Recognition of taurine dioxygenase by a nanobody

The target is a protein annotated as taurine dioxygenase, possibly a single domain of it.

Target sequence: MLFNDSEYVAEFCEAGVTSFNEFIENYCTHLLDRNMADLRKAGHKIKPGAQMMGADEVVDEYERAKILLNDNAGDEELEESVNKMSDICSTIKKELTHLADAQT

Starting nanobody: QLQLVESGGGLVQAGGSMRLSCAASGTISKSIMGWHRQAPGKQRELVARIIKRFAFYDDSVKGRFTISRDNTKNTVYLQMNSLKVEDTAVYYCAAAPLRGRGSNDEYDYWGQGTQVTVSS

The site comprises two largely helical stretches of the target, Ile24 to Asp38 and Asp75 to Asn83, with Arg34 and Asn35 in a loop. It mixes nonpolar residues (Cys28, Leu32, Val82) with acidic ones (Glu25, Asp33, Glu79), and the nanobody meets it through CDR2 and CDR3. Numbering is sequential along each chain and follows no antibody scheme. All structures and outcomes here are computed predictions, not laboratory measurements. Each variant mutates the best nanobody so far, called the parent, and is compared with it.

1. The mutation p.Phe54His alters a CDR2 ring that rests against target Cys28, Leu32, Glu79, Val82 and Asn83. The variant is a poorer predicted binder. It cannot be placed reliably on the target, so its contacts are unknown, but a smaller, polar ring plausibly suits this largely nonpolar patch less well.

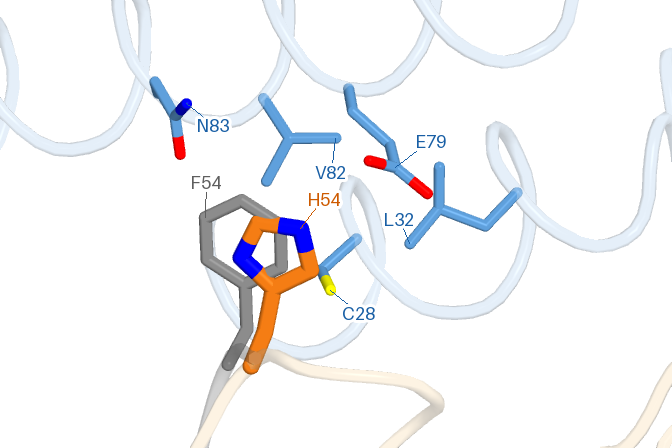
The p.Phe54His site, with the old side chain gray, the new one orange, and target Cys28, Leu32, Glu79, Val82 and Asn83 blue. Only one of the repeated predictions is pictured each time, with dashes for its possible hydrogen bonds; the discussion ignores those that don't recur across predictions.

2. In p.Arg49Lys/p.Arg101Gly, the first arginine (CDR2) forms a salt bridge with target Glu25, and the second (CDR3) hydrogen-bonds through its backbone to target Asp33 and Asn35. The pair is computed to be favorable and is carried forward. Lys49 keeps the bridge, packs against Glu25 and adds a hydrogen bond to target Thr29, while Gly101 only grazes the surface. The added bond may help, though neither mutation is tested alone.

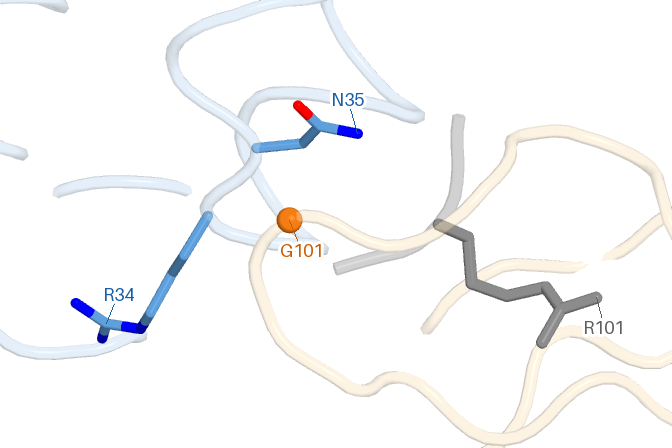
The p.Arg101Gly site near target Arg34 and Asn35, with the old binder laid onto the new pose.

3. Next, p.Ala96Arg replaces a CDR3 alanine that has no consistent contact with the target. The result is a far better predicted binder and becomes the parent. Arg96 forms a salt bridge with target Asp33, so the gain probably comes from pairing a long, positive side chain with an acid that the CDR3 backbone already holds.

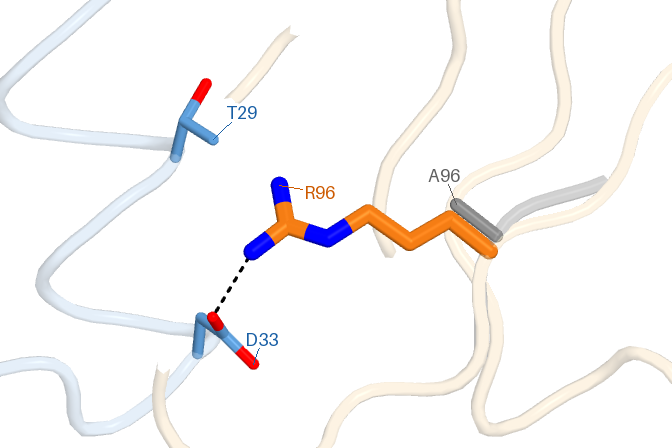
The p.Ala96Arg site with target Thr29 and Asp33.

4. Two CDR2 rings change in p.Phe54Tyr/p.Phe56Leu: Phe54 on the patch around target Leu32 and Val82, and Phe56 against target Glu25 and Cys28. This is computed to be strongly unfavorable. Tyr54 hydrogen-bonds to target Asn83 and the Glu79 backbone, but Leu56 misses Cys28, and binder Lys62 replaces Lys49 as the salt-bridge partner of Glu25. The new polar contacts apparently cannot repay the lost packing.

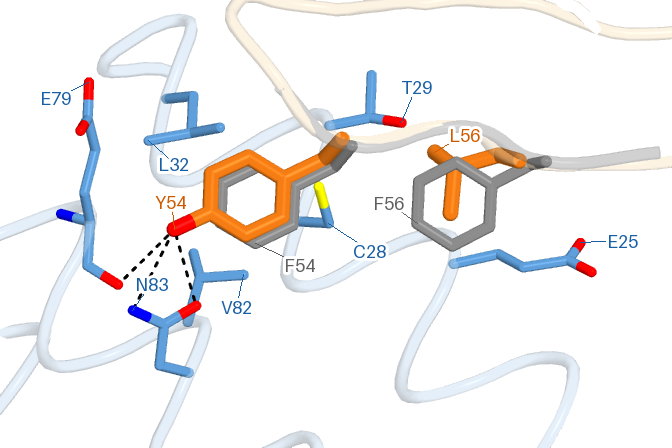
The p.Phe54Tyr/p.Phe56Leu sites with target Glu25, Cys28, Leu32, Glu79, Val82 and Asn83.

5. The variant p.Lys52His/p.Arg96Thr exchanges a CDR2 lysine, which bridges to target Asp75 and touches Leu32 and Glu79, and the arginine paired with target Asp33. It is a poorer predicted binder. Both salt bridges vanish, although His52 hydrogen-bonds to Glu79. Given variant 3, losing Arg96 probably contributes.

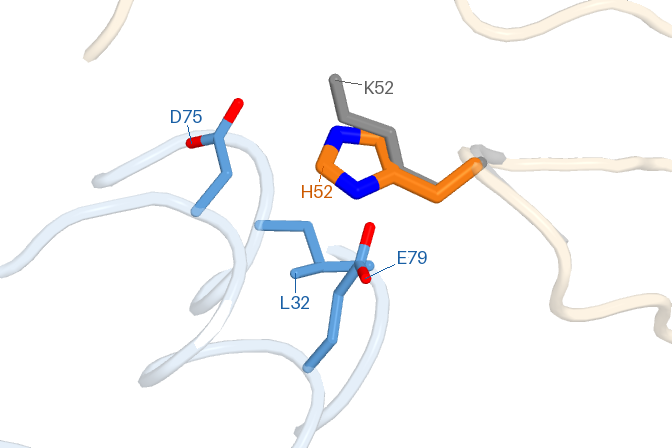
The p.Lys52His site with target Leu32, Asp75 and Glu79.

6. With p.Phe56Trp/p.Asn104Gln, the ring on target Glu25 and Cys28 grows, as does a CDR3 amide that brushes target Asn26 and Thr29. A far poorer predicted binder results. Trp56 hydrogen-bonds to Glu25 but leaves Cys28, and Gln104 meets target His30. The larger ring may fit badly, though the two effects cannot be separated.

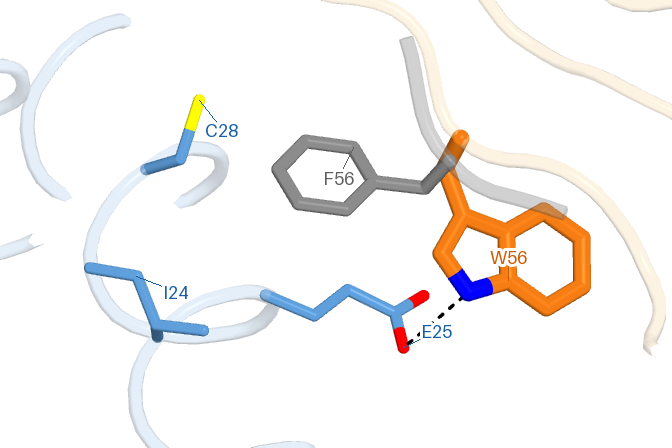
The p.Phe56Trp site with target Ile24, Glu25 and Cys28.

7. The mutation p.Phe54Ile substitutes a branched aliphatic chain for the ring that spans both target stretches. It is computed to be strongly unfavorable. Ile54 retains target Cys28 and Val82 but loses Leu32, Glu79 and Asn83, which suggests that the position needs the reach and flat shape of phenylalanine as well as its hydrophobicity.

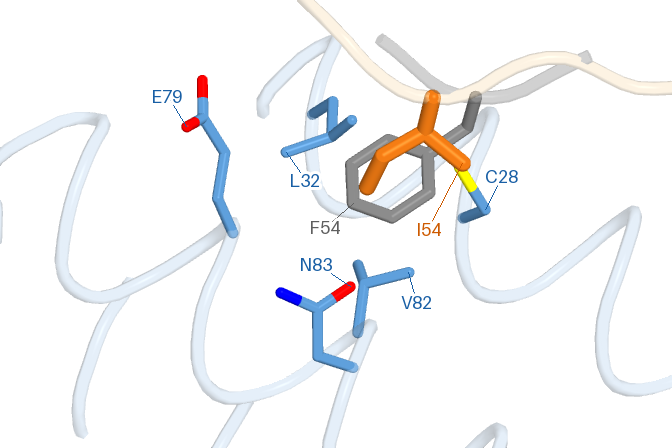
The p.Phe54Ile site with target Cys28, Leu32, Glu79, Val82 and Asn83.

8. In CDR3, p.Gly100Trp replaces a glycine whose backbone hydrogen-bonds to target Asp33, including its main chain. The variant is a far poorer predicted binder. The nanobody adopts a different pose, with Trp100 against target Asn26, Lys41, Ala42 and Lys45, perhaps because the original arrangement has no room for an indole.

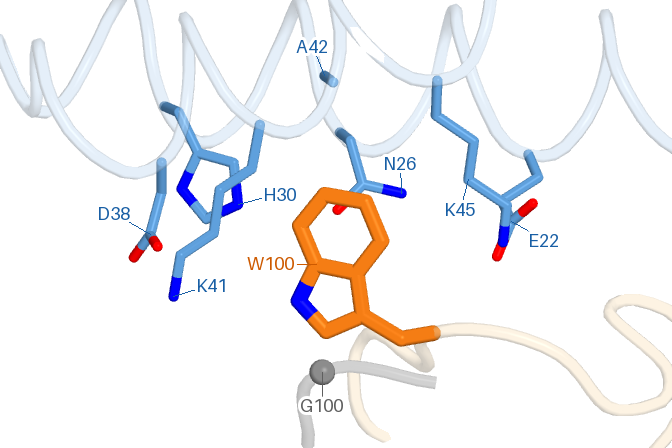
The p.Gly100Trp site with target Asn26, Lys41, Ala42 and Lys45, the old binder laid onto the new pose.

9. The pair p.Phe56Thr/p.Arg99Gln changes the ring on target Glu25 and Cys28 and a CDR3 residue whose backbone bonds to target Asp33. The combination is computed to be highly unfavorable. Gln99 preserves that bond, whereas Thr56 loses Cys28 and binder Lys49 disengages from Glu25. These contacts point to position 56 without proving it responsible.

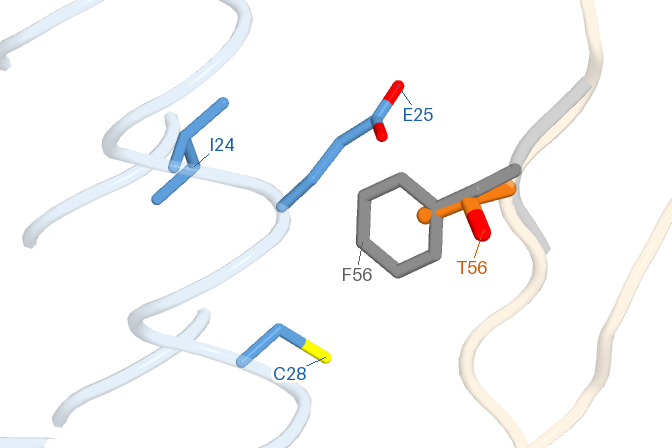
The p.Phe56Thr site with target Ile24, Glu25 and Cys28.

10. The mutation p.Gly101His adds a side chain to a glycine that, in the current parent, makes a backbone hydrogen bond to target Asp33. Predicted binding is essentially unchanged, and the parent is kept. His101 only skims target Asp33 and Asn35, while the backbone of binder Gly102 gains a bond to Asn35. This position seems peripheral.

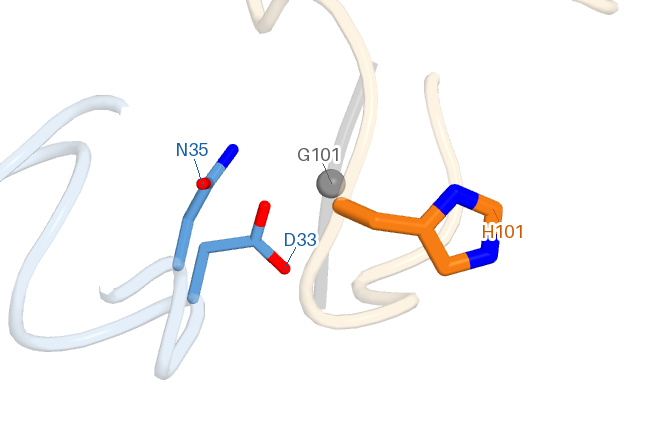
The p.Gly101His site with target Asp33 and Asn35.

11. In p.Phe56Met/p.Gly101His, the same mutation beside target Asp33 accompanies replacement of the ring on target Glu25 and Cys28. This variant is a poorer predicted binder. Met56 still touches both residues, yet it is the likely cause, since His101 alone is neutral. A flexible chain may cover them less effectively than a rigid ring.

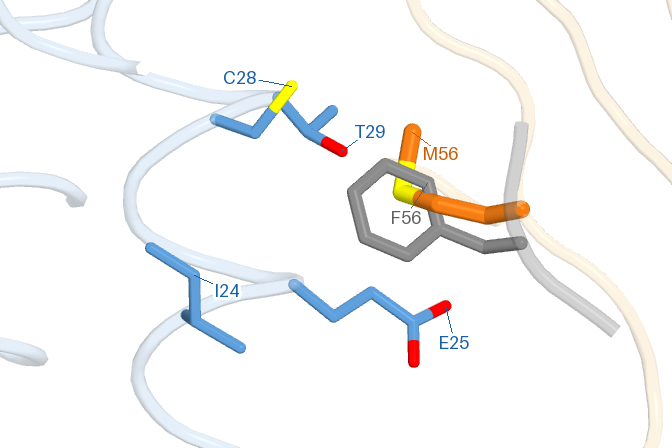
The p.Phe56Met site with target Ile24, Glu25, Cys28 and Thr29.

12. Two histidines enter in p.Phe56His/p.Asn104His, replacing the ring on target Glu25 and Cys28 and the amide that lightly touches target Asn26 and Thr29. The change is computed to be strongly unfavorable. His56 keeps both neighbors, and His104 has no stable partner. The contacts do not explain so large a loss, though greater polarity at position 56 may matter.

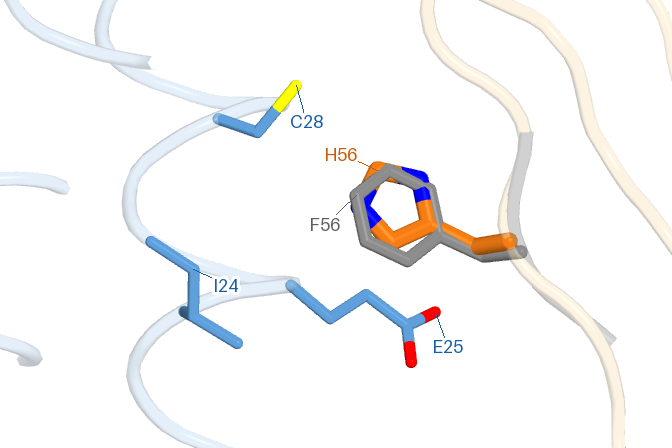
The p.Phe56His site with target Ile24, Glu25 and Cys28.

13. The variant p.Lys52Val/p.Arg99Tyr replaces the lysine bridged to target Asp75 and the arginine whose backbone bonds to target Asp33. It is a far poorer predicted binder. Val52 touches only target Leu32. Tyr99 packs against target Asp33 and Arg34, but binder Gly100 loses its bond to the Asp33 main chain. Removing two positive charges near an acidic surface may add to the cost.

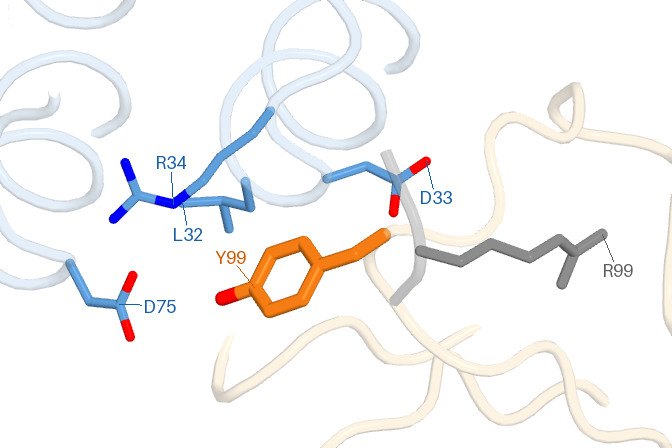
The p.Arg99Tyr site with target Leu32, Asp33, Arg34 and Asp75.

14. With p.Gly100Tyr, an aromatic residue takes the place of the glycine bonded to target Asp33. The mutation is computed to be highly unfavorable. Tyr100 lies against target Arg34, and the hydrogen bonds to Asp33 are gone, suggesting that its bulk displaces the backbone.

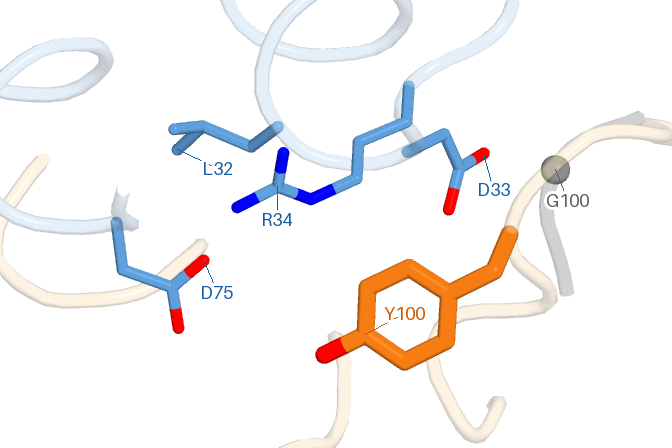
The p.Gly100Tyr site with target Leu32, Asp33, Arg34 and Asp75.

15. In CDR2, p.Arg53Lys/p.Phe56Lys alters an arginine that packs and pairs with target Glu79, along with the ring on target Glu25 and Cys28. The outcome is a far poorer predicted binder. No dependable pose emerges, so any explanation is tentative, but a charged chain is probably a weak substitute for the ring over Cys28.

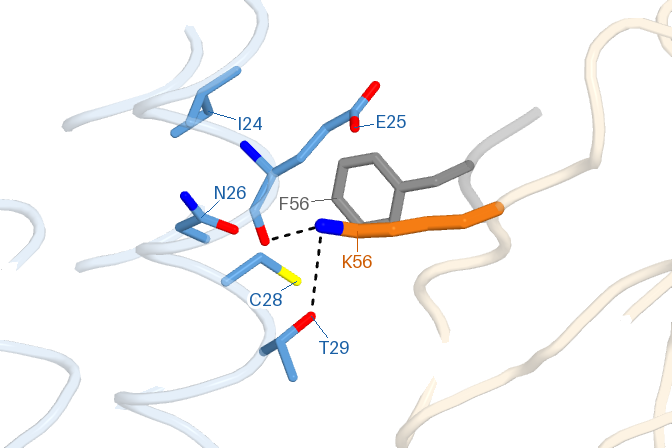
The p.Phe56Lys site with target Ile24, Glu25, Asn26, Cys28 and Thr29.

16. The pair p.Gly100Ala/p.Asn104Thr changes the glycine bonded to target Asp33 and the asparagine that brushes target Asn26 and Thr29. It is computed to be favorable, and both mutations are kept. Ala100 preserves the backbone bonds and adds contact with target Arg34, Thr104 packs against target Thr29, His30 and Asp33, and binder Gly102 bonds to target Asn35. Small side chains seem to fill space without displacing the loop, though their separate shares are unknown.

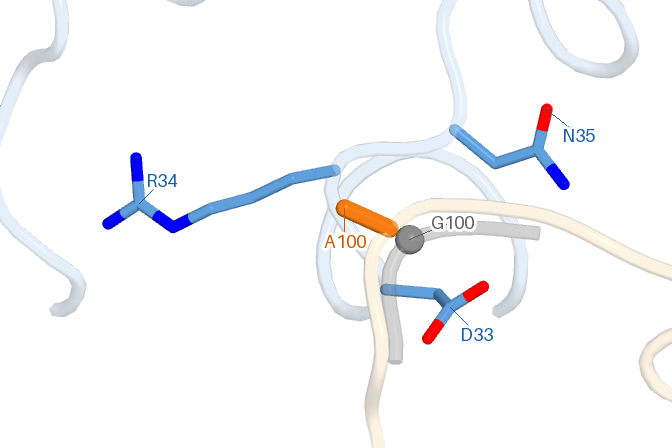
The p.Gly100Ala site with target Asp33, Arg34 and Asn35.

Variant 16 is the best of the series, carrying p.Arg49Lys/p.Ala96Arg/p.Gly100Ala/p.Arg101Gly/p.Asn104Thr. It is a far better predicted binder than the starting nanobody, and its interface is modelled with confidence.

Final nanobody: QLQLVESGGGLVQAGGSMRLSCAASGTISKSIMGWHRQAPGKQRELVAKIIKRFAFYDDSVKGRFTISRDNTKNTVYLQMNSLKVEDTAVYYCAARPLRAGGSTDEYDYWGQGTQVTVSS

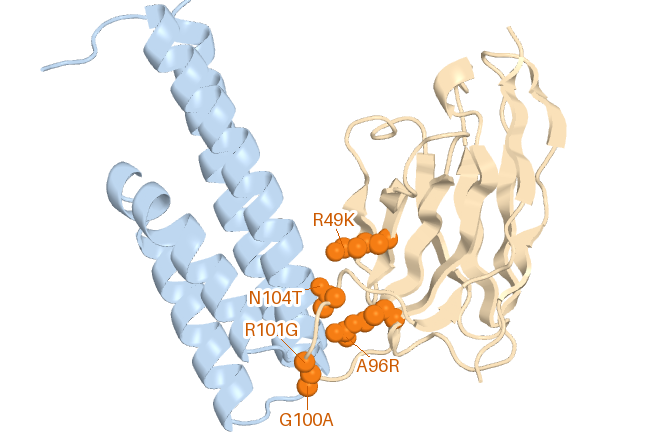
The final complex, with the target pale blue, the binder pale orange and side chains that differ from the start as orange spheres.

The predictions favor a binder with phenylalanine at positions 54 and 56, covering the surface around target Cys28, Leu32 and Val82. Around this core they favor positive side chains matched to the target's acids: binder Lys49 with Glu25, Lys52 with Asp75, Arg53 with Glu79 and, on the clearest evidence, Arg96 with Asp33. In CDR3 they favor a backbone held against target Asp33, with a small residue at position 100, best seen as alanine combined with threonine at 104. Position 101 accepts either glycine or histidine.

The predictions argue against bulky rings at position 100, against giving up the salt bridges, and against replacing either phenylalanine. Every such replacement belongs to a poorer predicted binder, even when it adds hydrogen bonds, although position 56 is only ever changed alongside another.